# Side-chain swaps in a minibinder against prohead protease

The target is prohead protease.

Target sequence: MNLLNKLILETLTPLGVPVGFQKYSGQALTYITFHEYLQTGEEFEDDGEAFTGHYIQVDVWSKSDYSTLVAGIKQALKNAGFNRLDEADLYEPDTALYHKGIKFYYLEPKEV

Starting binder: QELSAAPAIAERMRAFLARIREVLENGGELPFNVESDEEDDPALREEHKGFPGMSYRNFRLVTRAYVRRLRRRQ

Structure prediction before any mutation:
Amino acid sequence: MNLLNKLILETLTPLGVPVGFQKYSGQALTYITFHEYLQTGEEFEDDGEAFTGHYIQVDVWSKSDYSTLVAGIKQALKNAGFNRLDEADLYEPDTALYHKGIKFYYLEPKEV
Amino acid sequence: QELSAAPAIAERMRAFLARIREVLENGGELPFNVESDEEDDPALREEHKGFPGMSYRNFRLVTRAYVRRLRRRQ
């Protein structure tokens, strides 16, 4: 697991529900998954690709009210240095569940 | 609908970092200290106000990394 994914996991774990990278295979009724859906190189003139832009989706899956959990996710990731982009209520046909998707951006310096 | 907020953040950072580069290449001094252990450098906080879509922690991380890179080239 890369360092950014480890940071996300460590940031979200204290919220008290299971957190899975990409998927969750357990039996909890409320859980969080996350994944990176886009990575961009950020070029500065003489420096080439000096930074990497990371685009992260965090999903909350629950059959009950998840509004407090969503607020906790937003605050925890903001405190860890993530930048919230947008959020949407989503419907997953395969599971017949609604869930909340929240997108974040993180600008990471490349090591030299 | 995901809009282009993140590309705008990167573009603004690029412009800001270019100004830092110009100051240092001309022998000037920066008004802020990226090496301070204090997270609350007032001058850097002032610069951060131009980046409402970017957390201060991420802004400081990127700025510090670039200043260190420039200083290693001197």
């Amino acid at each position: 697991m890369n360092l950014l994914n480890k940071l996300i996991l460590e940031t979200l774990t204290p919220l008290g529900v299971p957190v899975g990278f990409q998927k969750y295979s357990g039996q909890a009724l409320t859980y969080i998954t996350f994944h990176e859906y886009l990575q961009t190189g950020e070029e500065f003139e003489d420096d080439g690709e000096a930074f990497t832009g990371h685009y992260i989706q965090v999903d909350v899956w629950s059959k009950s009210d998840y509004s407090t959990l969503v607020a906790g996710i937003k605050q925890a990731l903001k405190n860890a240095g993530f930048n919230r982009l947008d959020e949407a209520d989503l419907y997953e046909p395969d599971t017949a569940l609604y869930h909340k998707g929240i997108k974040f951006y993180y600008l990471e310096p490349k090591e030299v | 609908q995901e809009l282009s907020a993140a590309p705008a953040i990167a573009e603004r950072m690029r412009a800001f970092l270019a100004r830092i580069r110009e100051v240092l290449e001309n022998g000037g001094e920066l008004p802020f200290n990226v090496e301070s252990d204090e997270e609350d450098d007032p001058a850097l906080r002032e610069e951060h106000k131009g980046f409402p879509g970017m957390s201060y922690r991420n802004f400081r991380l990127v700025t510090r990394a670039y200043v260190r890179r420039l200083r290693r080239r001197q």

All structures and binding effects described here were predicted by computation, and none was measured.

## The contact around target Gly81 and Asn83

Arg57→Ile left predicted binding about the same, so the starting binder remained the working design. Arg57, in the binder's third helix, had hydrogen-bonded to the backbone of target Asn79 and rested against Ala80 and Gly81. Isoleucine lost the bond but still touched Asn79 and Gly81, suggesting that the bond was dispensable.

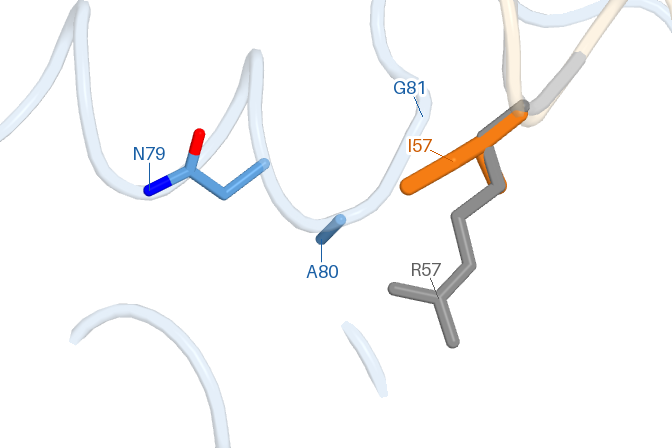
Arg57→Ile near target Asn79, Ala80 and Gly81, with the old side chain gray, the new one orange and target residues blue. Throughout, dashed lines are the polar contacts of just the one model drawn; the text goes by what most predictions agree on, which may be fewer bonds.

Next door, Asn58→Phe was predicted to bind far worse and gave no reliable complex. The binder's asparagine had hydrogen-bonded to target Asn83 and the backbone of Leu107. A phenyl ring cannot make those bonds and may also have been too bulky.

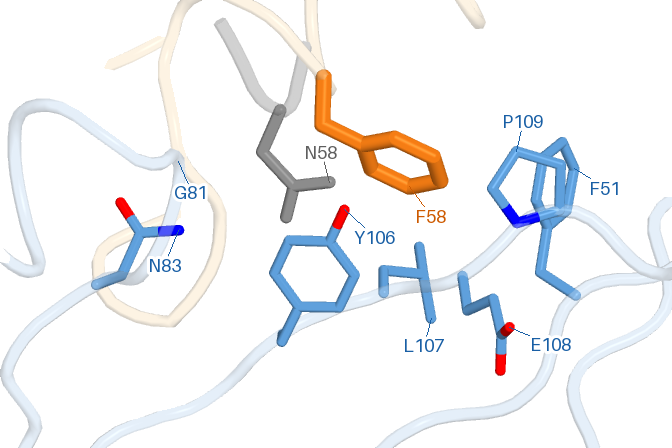
Asn58→Phe among target residues including Asn83 and Leu107.

Ser55→Lys was also strongly disfavored by the calculation, with no convincing binding arrangement. From a binder loop, serine had hydrogen-bonded to target Asn83 and the Gly81 backbone. Long, charged lysine probably could not reproduce that close fit.

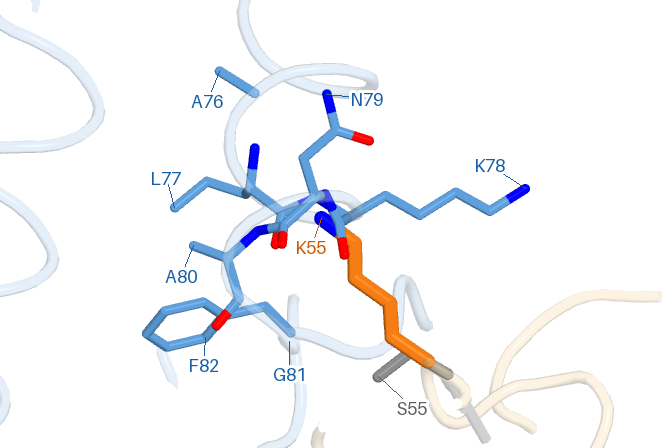
Ser55→Lys, overlaid on the earlier pose, near target Asn79, Ala80 and Gly81.

## Target Asp47 and the hydrophobic surface

With Arg21→Lys + Ala65→Arg, predicted affinity fell sharply and the binder could not be placed reliably. Arg21, in its first helix, had formed a salt bridge with target Asp47, while Ala65, in the third, lay against target Pro109. Lysine keeps the charge, so crowding at position 65 is plausible, but neither swap was tested alone.

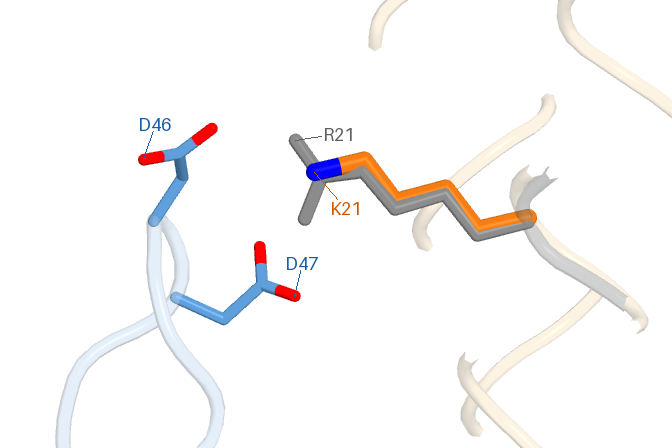
Arg21→Lys, overlaid on the earlier pose, beside target Asp46 and Asp47.

Leu61→Ile + Arg73→Ala ranked far lower too. In the binder's third helix, Leu61 had touched target Tyr106 and Pro109, whereas isoleucine reached only Pro109. Alanine removed Arg73's salt bridge to target Asp47, and binder Arg69 lost contact with target Ala50.

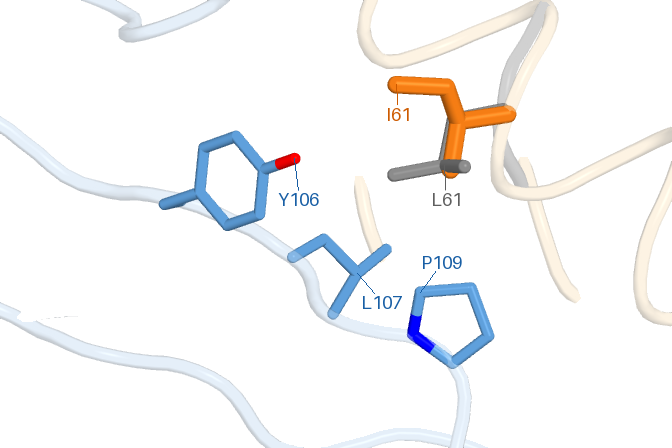
Leu61→Ile beside target Tyr106, Leu107 and Pro109.

Predicted binding was weaker with Leu17→Ile. Leucine in the binder's first helix had nestled against target Phe44 and Phe51, but isoleucine only grazed Phe44 and Glu45. Among other changes, binder Arg14 lost its salt bridge to target Glu42. Branching nearer the backbone apparently suited this aromatic patch less well.

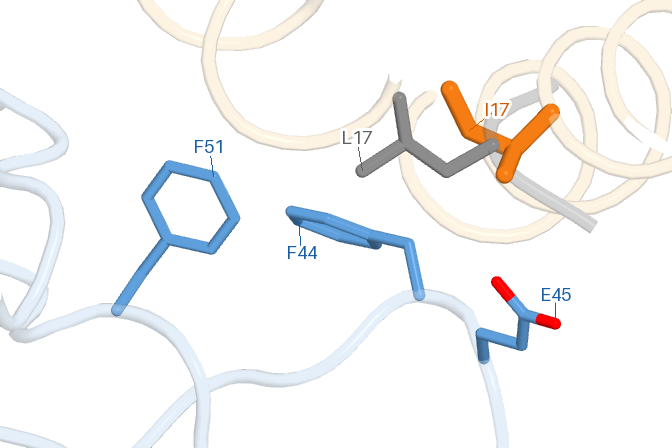
Leu17→Ile near target Phe44, Glu45 and Phe51.

Gln1→Glu + Leu61→Ile made no appreciable difference to predicted binding and was not kept. The binder's first residue lost a faint contact with target Asp86, and Ile61 again missed target Tyr106. Since Ile61 was tolerated here, losing Arg73 became the likelier cause of the earlier drop.

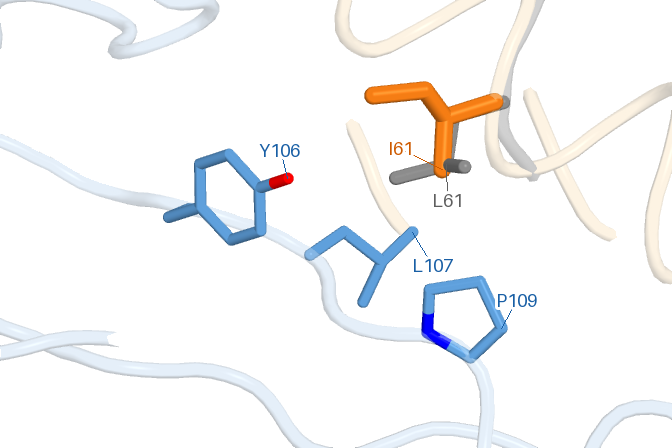
Leu61→Ile with target Tyr106, Leu107 and Pro109.

The Leu17→Ile + Arg21→Ala mutant was predicted to bind far worse, with no dependable pose. It combined the poorer fit at target Phe44 and Phe51 with removal of the charge facing Asp47. It fared worse than Ile17 alone, suggesting that binder Arg21 helped hold the complex together.

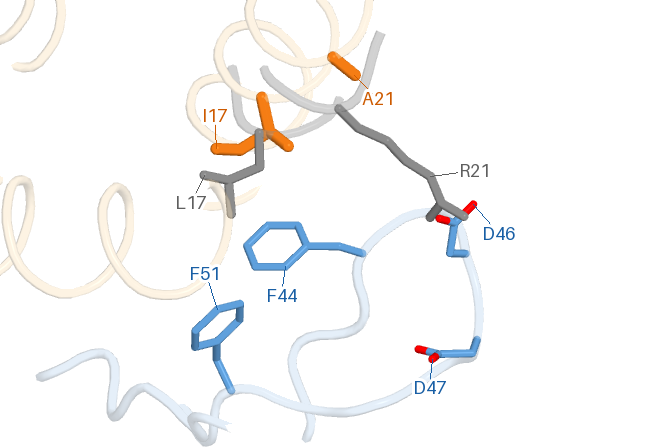
Leu17→Ile + Arg21→Ala near target Phe44, Asp46, Asp47 and Phe51.

Leu61→Phe ranked level with the working design, which stayed unchanged. Like leucine, the ring touched target Tyr106 and Pro109, although binder Tyr66 and Arg69 lost contacts with target Phe51 and Ala50. This site seemed to accept several hydrophobic shapes.

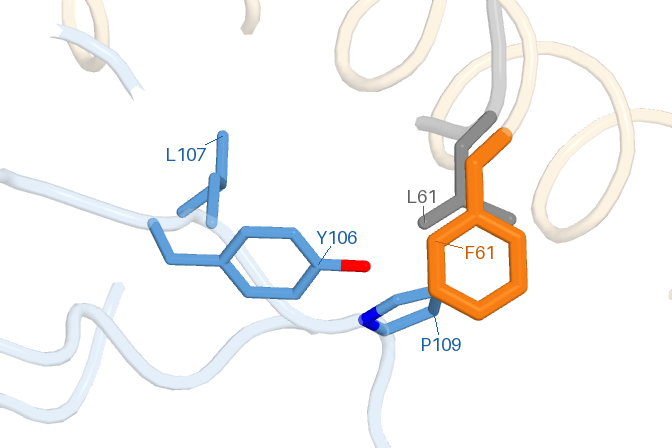
Leu61→Phe against target Tyr106, Leu107 and Pro109.

## Around target Tyr105 and Phe51

The calculation strongly disfavored Ala5→Val + Ala10→Tyr + Ala65→Val + Arg73→His and produced no trustworthy complex. Binder Ala5 had brushed target Leu85, and Ala10 had brushed Glu42 and Tyr105. The mutant enlarged both, added bulk against target Pro109 and replaced an Asp47 salt-bridge partner with mostly uncharged histidine. Any of these could have contributed.

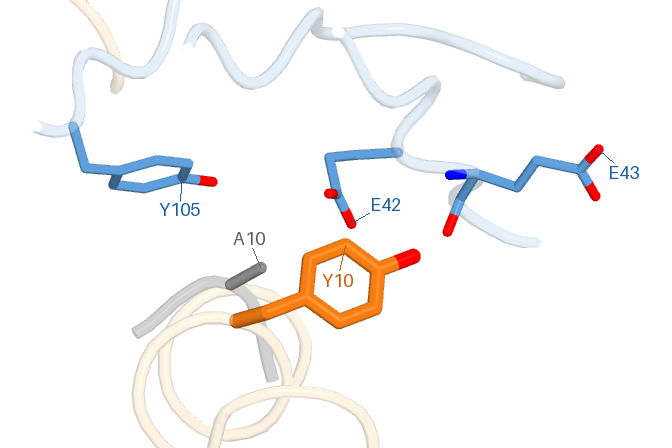
Ala10→Tyr, overlaid on the earlier pose, near target Glu42, Glu43 and Tyr105.

Predicted affinity rose with Leu3→Arg + Ala5→Arg + Ala10→Val + Asp40→Leu, and this became the working design. Binder Val10 settled against target Tyr105, which alanine had only skimmed, and the backbone of Arg5 hydrogen-bonded to target Tyr55. In the binder, Pro7 took over Tyr105 contact from Ala6 and Ile9, while positions 3 and 40 made no lasting target contact. Better packing around Tyr105 may have helped, but no single swap can be credited.

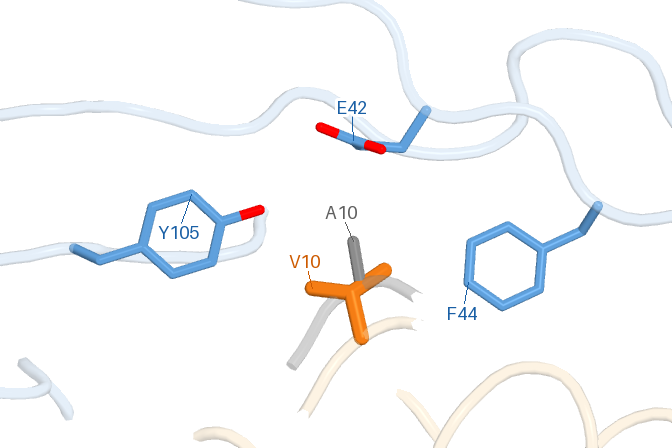
Ala10→Val beside target Glu42, Phe44 and Tyr105.

Tyr66→Gln made predicted binding far weaker and left the binder without a credible placement. This third-helix tyrosine had hydrogen-bonded to target Asp47 and leaned on both Asp47 and Phe51. Glutamine can form hydrogen bonds too, so the missing aromatic surface was the likelier problem.

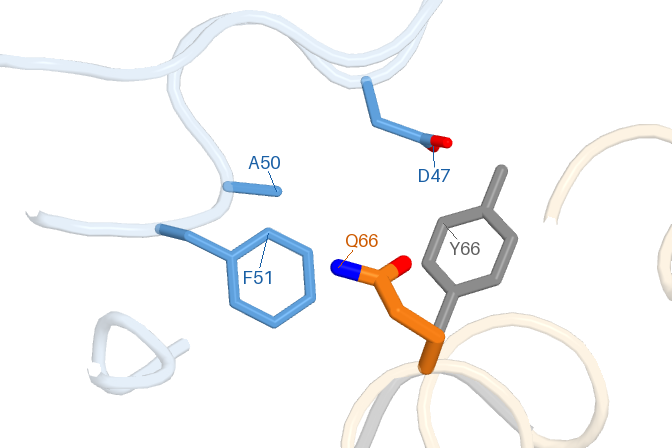
Tyr66→Gln, overlaid on the earlier pose, near target Asp47, Ala50 and Phe51.

## The binder's framework and the edges of the interface

Phe16→Tyr + Pro42→Ala was predicted to bind better and was carried forward. Neither position, in the binder's first and second helices respectively, held a steady target contact before or after. Binder Asn58 gained contact with target Gly81, while Arg5 lost its bond to target Tyr55. The contacts do not explain the gain, though an effect on the binder's own fold is possible.

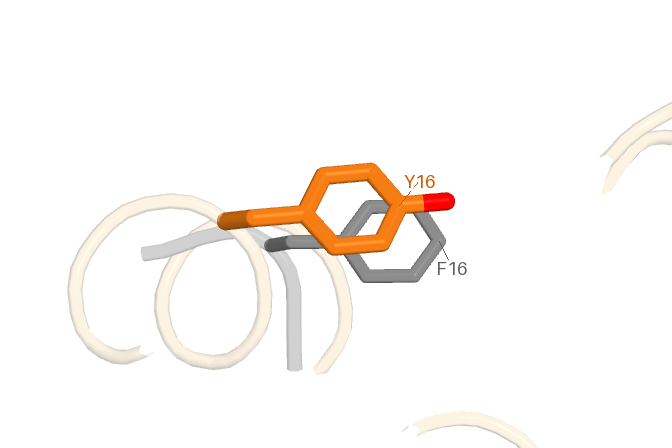
Phe16→Tyr, with no target residue close enough to draw.

The calculation favored Arg57→Pro, which joined the working design. Arginine had touched target Ala80 and Gly81; proline kept only Gly81, and binder Arg5 regained its backbone bond to target Tyr55. Proline often suits the beginning of a helix, where this residue sat. Since isoleucine had made no difference here, a stiffer backbone seems a better explanation than removing the charge.

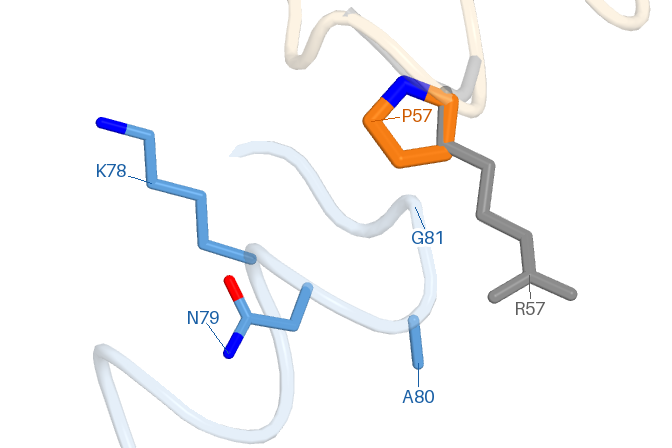
Arg57→Pro beside target Lys78, Asn79, Ala80 and Gly81.

With Pro7→Arg + Asn33→Asp, the design ranked far lower. Pro7, in the binder's opening loop, had rested on target Tyr55 and Tyr105, whereas arginine barely reached Glu42. The binder shifted, gaining contacts with target Tyr37 and Leu85 but losing Val10's hold on target Tyr105 and Arg14's salt bridge to Glu42. Binder position 33 stayed off the interface, making Pro7 the more obvious, though unproven, cause.

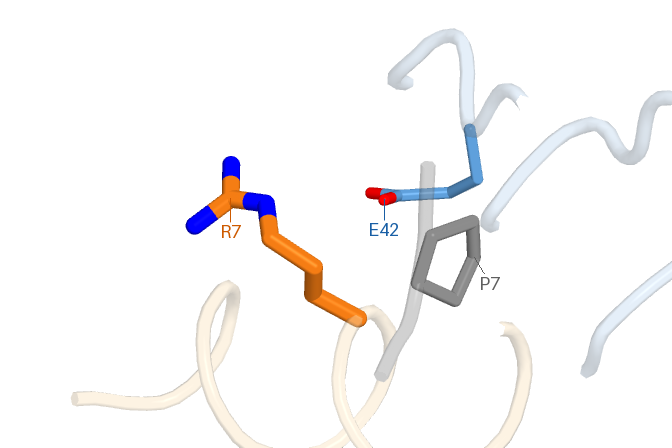
Pro7→Arg near target Glu42, with the old binder overlaid on the new pose.

Predicted affinity dropped steeply for Arg14→Leu + Asn58→Arg + Arg69→Pro + Leu70→Ile, and no reliable pose emerged. Binder Arg14 had engaged target Glu42, Glu43 and Phe44, and Asn58 had bonded to Asn83 and Leu107. Binder Arg69 had hydrogen-bonded to the target's Asp47 backbone, while Leu70 only brushed that residue. Besides disturbing these contacts, the mutant put proline well inside a helix, so the cause could not be singled out.

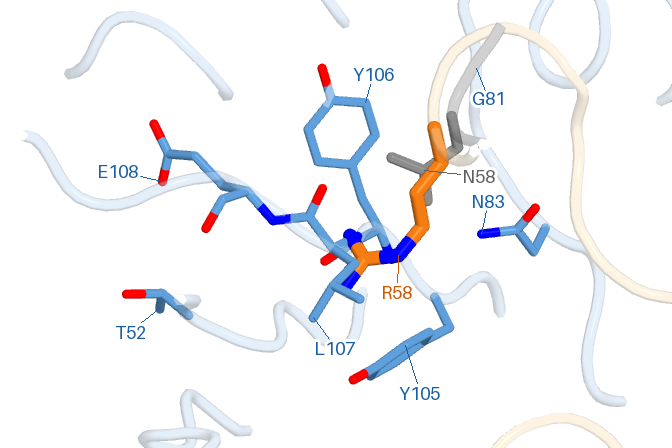
Asn58→Arg, overlaid on the earlier pose, among target residues including Gly81, Asn83 and Leu107.

## The binder's second and third helices

Glu46→Ala left predicted affinity essentially unchanged and was not adopted. Neither side chain at this position in the binder's second helix made steady contact with the target.

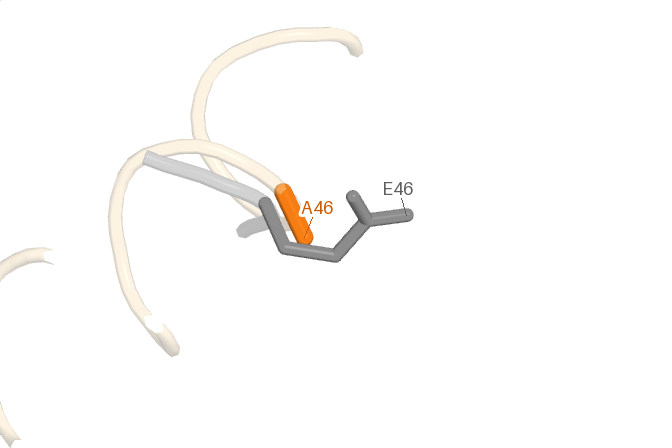
Glu46→Ala, with no target residue within drawing range.

Ala43→Gly + Glu46→Ala likewise ranked about the same and was set aside. Both binder positions remained off the interface, and even glycine, which tends to loosen helices, carried no evident cost.

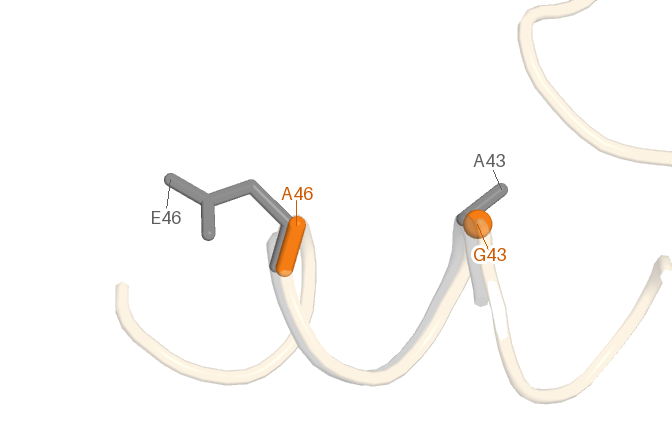
Ala43→Gly + Glu46→Ala, with no target residue near enough to show.

Asn58→Phe + Tyr66→Phe + Arg69→Glu + Leu70→Ile was predicted to bind far worse, without a convincing complex. Binder Phe58 again removed the side chain that bonded to target Asn83 and Leu107, a swap already strongly disfavored alone. Glu69 brought a negative charge near target Asp47, which may have added repulsion. The milder changes to binder Tyr66, which had lain against target Phe44 and Phe51, and to Leu70 could not be judged separately.

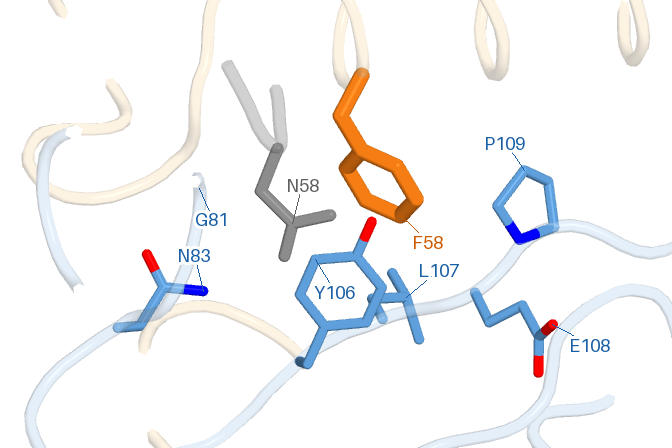
Asn58→Phe near target Gly81, Asn83, Tyr106 and Leu107.

## What this target wants from a binder

The best design overall carried Leu3→Arg + Ala5→Arg + Ala10→Val + Phe16→Tyr + Asp40→Leu + Pro42→Ala + Arg57→Pro. It was predicted to bind far better than the starting binder, with a confidently modelled interface.

Final binder: QERSRAPAIVERMRAYLARIREVLENGGELPFNVESDEELDAALREEHKGFPGMSYPNFRLVTRAYVRRLRRRQ

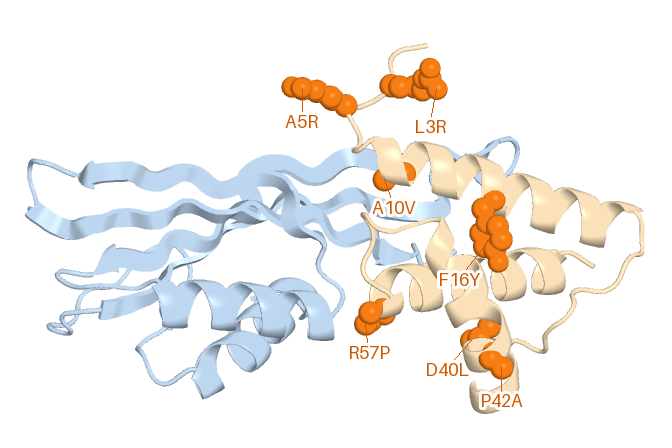
The final complex, with the target pale blue, the binder pale orange and side chains that differ from the start as orange spheres.

The predictions favored small polar side chains at binder positions 55 and 58, where serine and asparagine hydrogen-bonded to target Asn83 and nearby backbone. Proline suited position 57 between them.

They also favored nonpolar cover for the target's aromatic residues: binder Leu17 and Tyr66 against Phe44 and Phe51, and Pro7 and Val10 against Tyr105. Binder position 61 tolerated leucine, isoleucine or phenylalanine, while every mutant that enlarged Ala65 ranked far lower, although always with other swaps present.

The target's acidic residues were met by binder arginines: Arg14 at Glu42, and Arg21, Arg69 and Arg73 around Asp47. The evidence for keeping them came from combined swaps.

The clearest changes to avoid, by these predictions, were lysine at binder position 55, phenylalanine at 58, glutamine at 66 and, less severely, isoleucine at 17. The favored mutants left those positions intact and altered the interface's edges and the binder's framework.